# Tuning a minibinder against a DUF2076 protein

The target is a DUF2076 domain-containing protein from *Mesorhizobium*, and the sequence used here may be just one domain of it. Its binding site is mostly helical, mixing hydrophobic and charged side chains, and also takes in a proline-containing loop.

Target sequence: MDRNDQQAIGNLFEKLANVERQTPPRDAEAERFINDQIARQPGAPYDMAQTIVVQEQALNAAQSESFFVGSSWDFHPSGSRIR

Starting binder, 63 residues in three helices: SDDEIDQALIYLYLKVAPRATPEQRRELTEALDAVLTAENPEDRRRAIRRFIEVMDRILDELA

The predicted pose of the binder on its target:
């Protein structure tokens, strides 16, 4: 990765910090859970992201009728299906 | 280094997602997946730049 890409990513972190100061989360419980997991285990973010990606892809395939059930963000670190 | 890049993008994703609309989250999820599943270095680089563009736009929208 070159220096321009590193600077671009750094700029994203600066923008994120500003957003966090100025914009409340839409799902405060999800934010709290995620922050707690990040603080406890440095490897947990990777596992959570992989689980979320798998779940979102499954939902997109199932939602050809363009309906998303629930307004809350759902994820499961183990990748197990939930009824 | 590749692990460090993945961790930075994943961190950004996880911090932004609770503030994002469902559509913004879908765009971010697709962009992140493209990085994590890229088959070769050229596709990975392209996917990283795409993620940066998507995240930059979404952060501006949230501001």
């Amino acid at each position: 990765m070159d220096r321009n890409d590193q600077q671009a990513i750094g700029n994203l972190f600066e923008k994120l910090a500003n957003v966090e100061r100025q914009t409340p989360p839409r799902d405060a419980e999800a934010e709290r859970f995620i922050n707690d997991q990040i603080a406890r285990q440095p490897g947990a973010p990777y596992d959570m992201a992989q689980t979320i990606v798998v779940q979102e892809q499954a939902l997109n395939a199932a939602q050809s009728e363009s309906f998303f059930v629930g307004s809350s963000w759902d994820f499961h670190p183990s990748g197990s299906r939930i009824r | 280094s590749d692990d460090e890049i993945d961790q930075a993008l994943i961190y950004l994703y996880l911090k932004v997602a609770p503030r994002a609309t469902p559509e913004q989250r879908r765009e971010l999820t697709e962009a992140l997946d493209a990085v994590l599943t890229a088959e070769n270095p050229e596709d990975r680089r392209r996917a990283i730049r795409r993620f940066i563009e998507v995240m930059d736009r979404i952060l501006d929208e949230l501001a």

Binder helix 1 lies against target residues including Phe13, Leu16, Pro45 and Tyr46, and its far end meets the target loop from Thr23 to Asp27. Helix 2 sits by target Val53, while helix 3 covers target Leu12 and Lys15.

Every structure here is computed, and each effect on binding is a judgment drawn from the modelled interface rather than a measurement. Each trial starts from the best design so far, called the reference, and is compared with it. Swaps are always in the binder, and target residues are labelled as such.

## Trial 1: Ala17Asp/Leu59Asp/Leu62Ser

Ala17, in helix 1, has no steady target contact. In helix 3, Leu59 nestles among target Leu12, Lys15, Leu16 and Val19, while Leu62 touches target Val19. The variant brings a large loss in predicted affinity.

It cannot be placed reliably on the target. Burying a charge at position 59 is a plausible cause, though the three swaps cannot be separated.

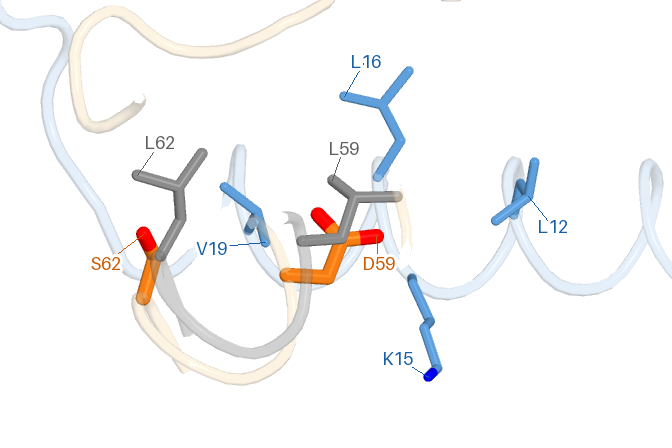
Leu59Asp and Leu62Ser overlaid on the reference pose near target Leu12, Lys15, Leu16 and Val19, with old side chains gray, new ones orange and target residues blue. Here and below, any dashes link polar atoms that lie close in one sampled model; the text counts only contacts that most of the models share.

## Trial 2: Tyr13Ala/Asp56Ile/Leu59Lys

Tyr13, in helix 1, rests on target Ile52. Asp56, in helix 3, forms a salt bridge with target Lys15, beside the hydrophobic patch that Leu59 covers. With these swaps present, modelled binding appears greatly diminished.

No dependable binding arrangement emerges. Lost aromatic packing, a lost charge pair and a new lysine near target Lys15 could all contribute.

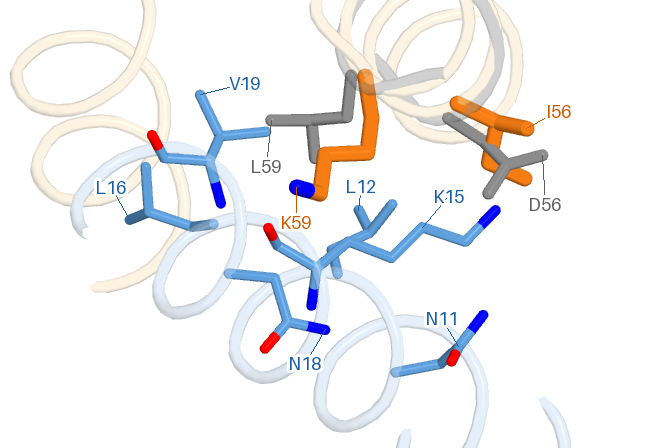
Leu59Lys and Asp56Ile overlaid on the reference pose near target Leu12, Lys15, Leu16 and Val19.

## Trial 3: Ile5Arg/Tyr13Pro/Arg49Tyr

Ile5, early in helix 1, touches target Met1, and Tyr13 meets target Ile52. Arg49, in helix 3, pairs with target Asp2 and Asp5. The predicted effect of the swaps is much weaker binding.

The binder's placement becomes uncertain. Proline in mid-helix is a natural suspect because it breaks backbone hydrogen bonding, but it is not tested alone.

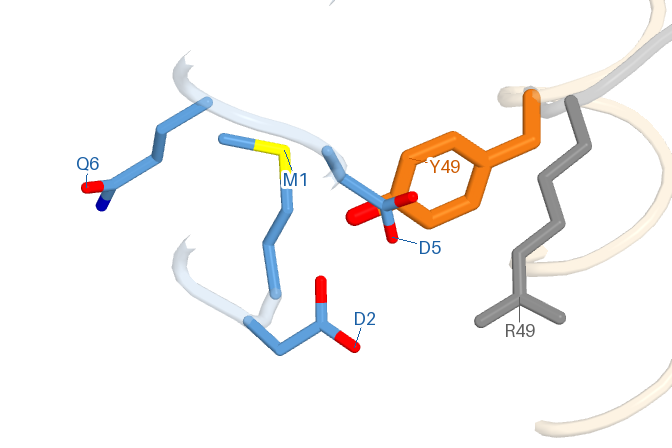
Arg49Tyr overlaid on the reference pose near target Met1, Asp2 and Asp5.

## Trial 4: Leu14Gln/Arg49Lys/Leu59Phe

Leu14, in helix 1, lies against target Pro45 and Met48. Arg49 holds its two salt bridges, and Leu59 covers the patch around target Leu16. Set against the reference, this variant is predicted to bind far less well.

Its contacts cannot be read with confidence. Glutamine may be too polar for its surroundings, or phenylalanine too bulky.

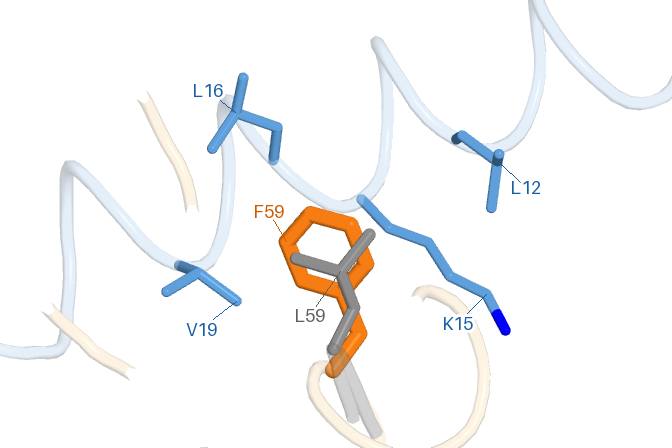
Leu59Phe overlaid on the reference pose near target Leu12, Lys15, Leu16 and Val19.

## Trial 5: Pro18Glu

Pro18, near the end of helix 1, makes backbone hydrogen bonds with target Arg26 and Asp27 and leans on target Glu31 and Ile34. Computed binding strength for the variant seems level with the reference, so the swap is not kept.

Glu18 touches target Pro25 and still bonds to the backbone of target Arg26 and Asp27. Binder Lys15 gains a salt bridge to target Glu31, but target Arg26 loses its bond to binder Arg19 and lies near the like charge of binder Arg25. These changes may cancel.

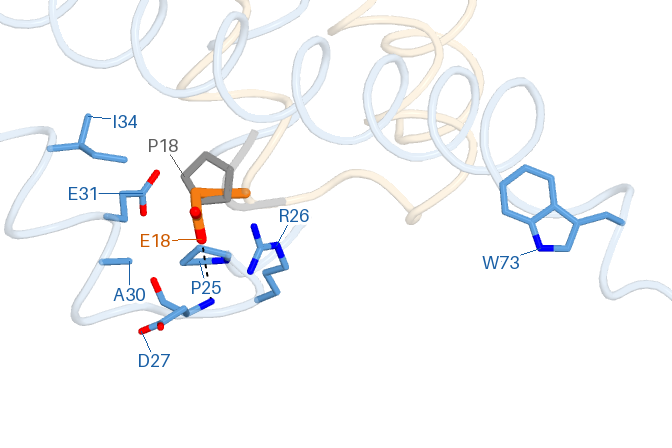
Pro18Glu with target Pro25, Arg26, Asp27, Glu31 and Ile34.

## Trial 6: Ile10Gln/Arg19Leu/Leu59Met

In helix 1, Ile10 contacts target Tyr46 and Ala49, while Arg19 hydrogen-bonds to the target loop and pairs with target Glu31. Leu59 occupies its hydrophobic patch. After these swaps, predicted binding is sharply reduced.

There is no trustworthy pose to inspect. Leucine cannot reproduce arginine's polar side-chain contacts, although either companion swap could also matter.

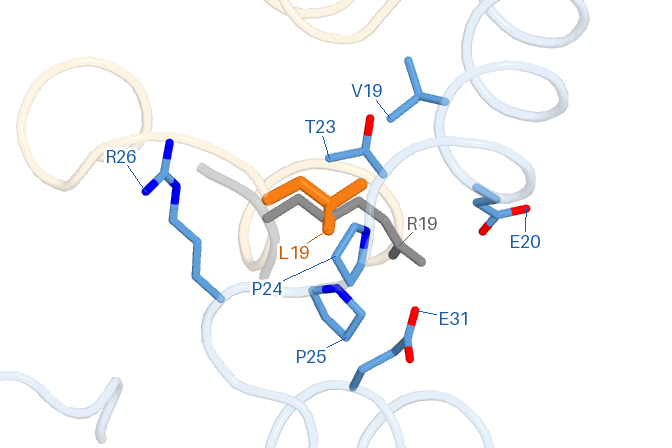
Arg19Leu overlaid on the reference pose near target Glu20, Thr23, Pro25 and Glu31.

## Trial 7: Arg49Met

Arg49 bridges to target Asp2 and Asp5, and methionine offers a long side chain without the charge. Predicted affinity comes out at parity, and the reference stays.

Met49 makes no lasting target contact. The two salt bridges therefore seem dispensable, perhaps because water competes well for charges near the end of the target chain.

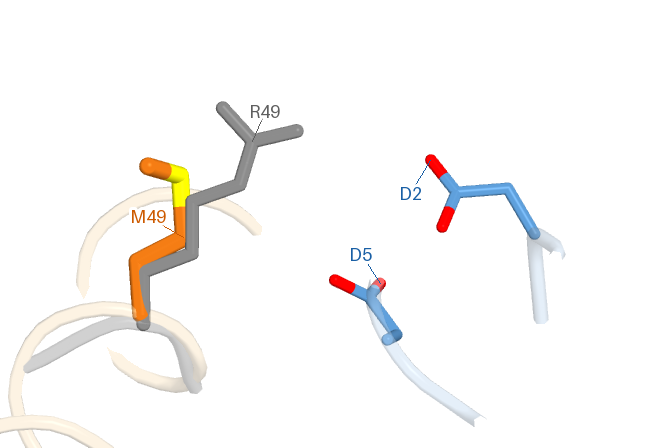
Arg49Met with target Asp2 and Asp5.

## Trial 8: Arg19Lys

Arg19 lies along target Glu20 and Pro25, hydrogen-bonds with target Thr23 and Arg26, and pairs with target Glu31. In the presence of lysine, modelled binding appears diminished.

Lys19 touches target Val19 and keeps the backbone bond to target Arg26, but loses the other links. Neighbouring Pro18 loses both backbone bonds to the loop, and binder Leu12 leaves target Leu16. Positive charge alone seems insufficient: arginine's broad guanidinium group can serve several partners at once.

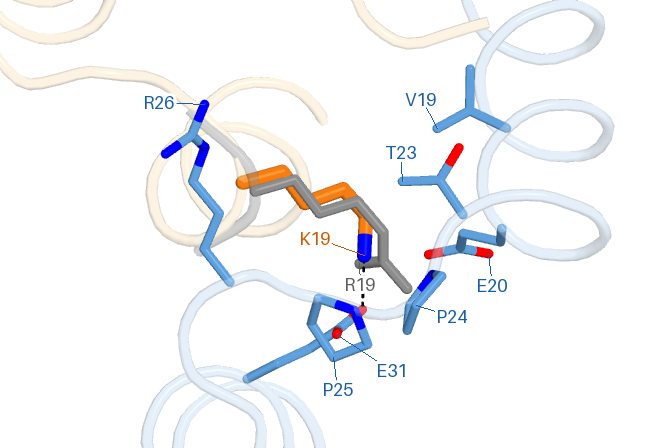
Arg19Lys with target Val19, Glu20, Thr23, Arg26 and Glu31.

## Trial 9: Leu14Met

Leu14 sits against target Pro45 and Met48. The expected effect of methionine is that binding gets neither stronger nor weaker, so leucine stays.

Met14 reaches target Ile34 instead, while binder Tyr13 and Thr29 lose their packing with target Ile52 and Glu56, respectively. A flexible hydrophobic side chain apparently finds a comparable fit.

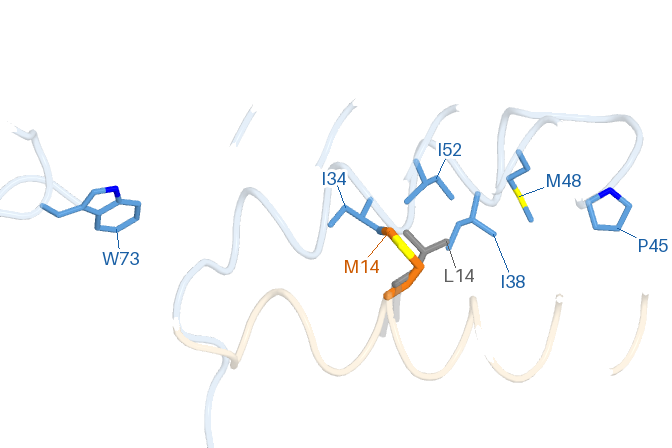
Leu14Met with target Ile34, Pro45 and Met48.

## Trial 10: Pro18Leu/Glu53Arg/Asp56Glu

Pro18 bonds to the target loop. In helix 3, Glu53 has no steady target partner, and Asp56 touches target Leu12 and pairs with target Lys15. Compared with the reference, the variant is indistinguishable in predicted binding and is set aside.

Leu18 keeps the backbone bond to target Arg26 and contacts target Ala30, Glu31 and Ile34. Arg53 finds no partner, and Glu56 touches target Lys15 without a salt bridge. Binder Lys15 gains one with target Glu31, so gains and losses may balance.

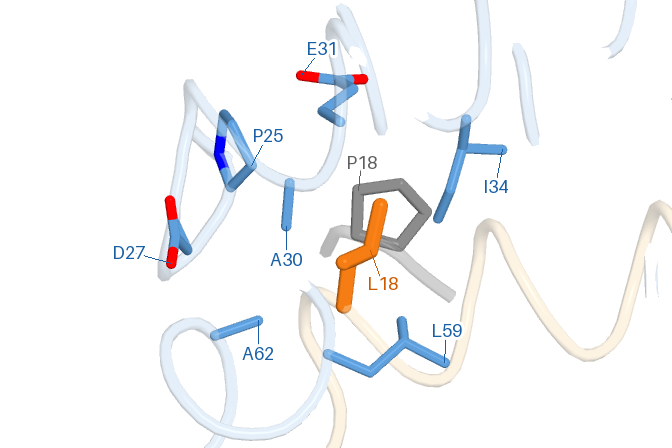
Pro18Leu with target Ala30, Glu31 and Ile34.

## Trial 11: Pro18Ile

A branched side chain replaces the proline ring that rests on target Glu31 and Ile34. Computed binding strength seems on a par with the reference, which is retained.

Ile18 touches target Pro25 and Glu31 and preserves the backbone bond to target Arg26. That bond needs no particular side chain, which may explain the tolerance.

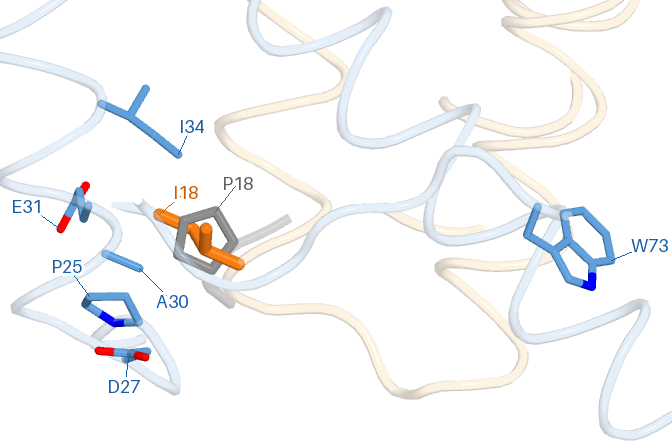
Pro18Ile with target Pro25, Glu31 and Ile34.

## Trial 12: Asp56Glu

Asp56 touches target Leu12 and pairs with target Lys15. After it is lengthened by one carbon, predicted binding is about unchanged, and aspartate stays.

Glu56 contacts both residues but loses the salt bridge. Binder Asp60 also pairs with target Lys15, which may soften the loss.

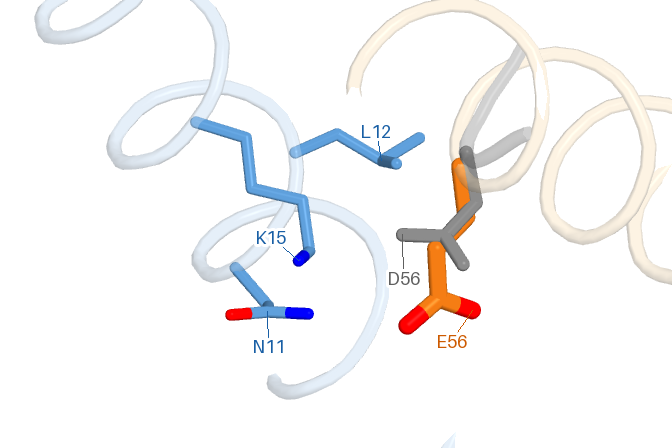
Asp56Glu with target Asn11, Leu12 and Lys15.

## Trial 13: Pro18Lys

This swap puts a positive charge where Pro18 meets the target loop and target Glu31. The variant shows a loss in predicted affinity.

Lys18 keeps the backbone bond to target Arg26 and forms a salt bridge with target Glu31. However, the pose shifts, Arg19 loses its own bridge to that glutamate, and binder Lys15 loses its hydrogen bond to target Asn35. The lysine probably competes with Arg19, so a new salt bridge need not be a net gain.

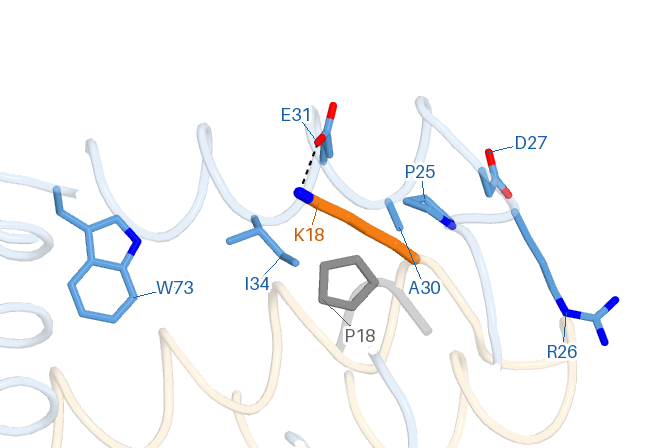
Pro18Lys with target Arg26, Glu31 and Ile34.

## Trial 14: Ile10Ser

Ile10 presses against target Tyr46 and Ala49 from the middle of helix 1. With serine in its place, modelled binding appears enhanced, and this variant becomes the reference.

Ser10 touches target Pro45. Three neighbours gain contacts: Asp6 with target Tyr46, Tyr11 with target Pro45, and Tyr13 with target Ala49. A smaller side chain may let the helix settle closer to the target.

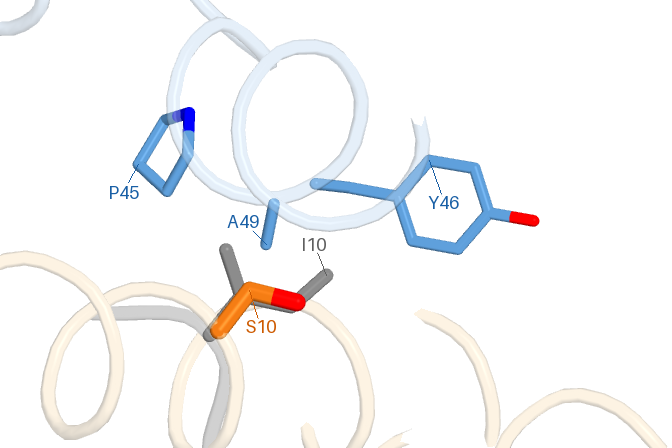
Ile10Ser with target Pro45, Tyr46 and Ala49.

## Trial 15: Pro18Glu

In the Ser10 reference, Pro18 makes backbone bonds with target Arg26 and Asp27. Glutamate is predicted to leave binding neither stronger nor weaker, and it is not adopted here.

Glu18 keeps the bond to target Arg26 and touches target Ile34, while binder Lys15 pairs with target Glu31. As in trial 5, the exchange of contacts seems roughly even.

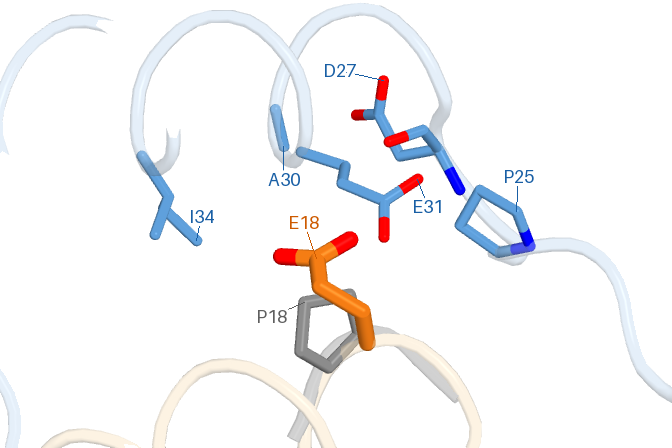
Pro18Glu with target Pro25, Asp27, Glu31 and Ile34.

## Trial 16: Arg19Asp

Arg19 grips the target loop beside target Glu20 and Glu31. Set against the reference, the aspartate variant is computed to be the weaker binder.

Asp19 only rests against target Arg26. Pro18 loses both backbone bonds and Tyr11 leaves target Pro45, although binder Lys15 picks up target Glu31. Charge repulsion may contribute, but lysine also fares worse here, so the likelier shared cause is disrupted bonding to the loop.

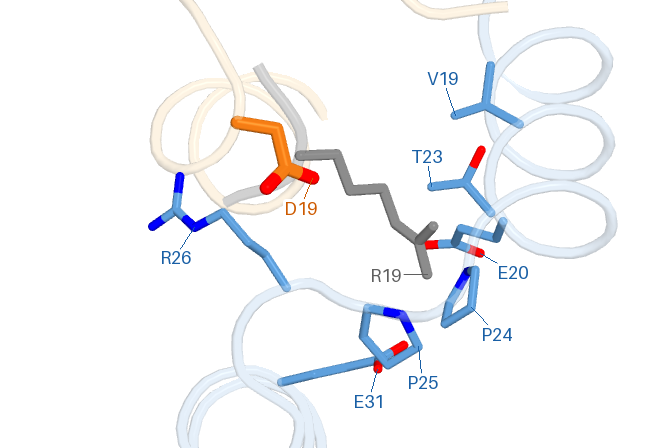
Arg19Asp with target Glu20, Thr23, Arg26 and Glu31.

## Trial 17: Ile5Val/Pro18Glu/Leu36Phe

Ile5 touches target Met1, and Pro18 bonds to the target loop. Leu36, in helix 2, contacts target Tyr46 and Gln50. The variant gives a large gain in predicted affinity, and all three swaps join Ser10 in the new reference.

Val5 still touches target Met1, and Glu18 behaves as in trial 15. Phe36 spreads across target Tyr46, Ala49, Gln50 and Val53. Elsewhere, Tyr11 reaches target Leu16, binder Lys15 pairs with target Glu31, and the Ala20 backbone bonds to target Arg26. The ring's wider coverage is an appealing explanation, since Pro18Glu alone is neutral, but Leu36Phe is never isolated and the swaps may cooperate.

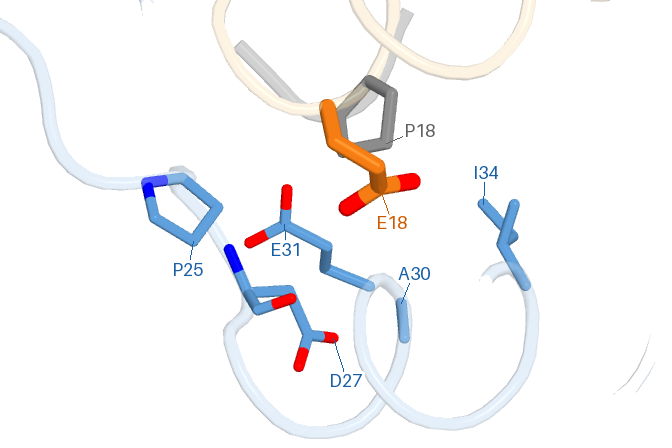
Pro18Glu with target Pro25, Ala30, Glu31 and Ile34.

## What this target wants from a binder

The best design overall is Ile5Val/Ile10Ser/Pro18Glu/Leu36Phe. It is predicted to bind far better than the starting design, with a confidently modelled interface.

Final sequence: SDDEVDQALSYLYLKVAERATPEQRRELTEALDAVFTAENPEDRRRAIRRFIEVMDRILDELA

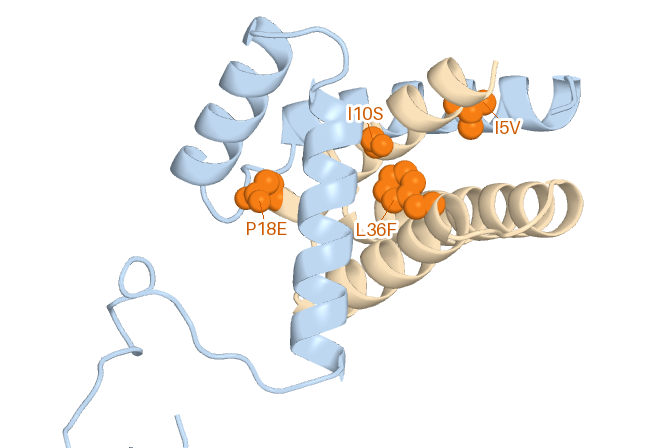
The whole final complex, with the target pale blue, the binder pale orange and the side chains that differ from the start as orange spheres.

The predictions favor hydrophobic cover for target Leu12, Phe13, Leu16 and Val19, supplied largely by binder Tyr11, Leu12 and Leu59. Leucine is the cautious choice at 59: every variant that replaces it fares far worse, though each carries other swaps too. Across the target surface from Pro45 to Val53, the favored design has a small serine at 10 and a broad phenylalanine at 36, with only the serine tested alone.

At the target loop, the predictions favor arginine at binder position 19, together with backbone hydrogen bonds from its neighbours. Position 18 accepts proline, glutamate, isoleucine and, in combination, leucine. Position 14 takes leucine or methionine, and the salt bridges at 49 or 56 can be given up at little predicted cost.

The models argue against lysine or aspartate at 19, and against lysine at 18, where it seems to compete for target Glu31. On the weaker evidence of combined swaps, they also discourage a charge at 59 and proline in the middle of helix 1.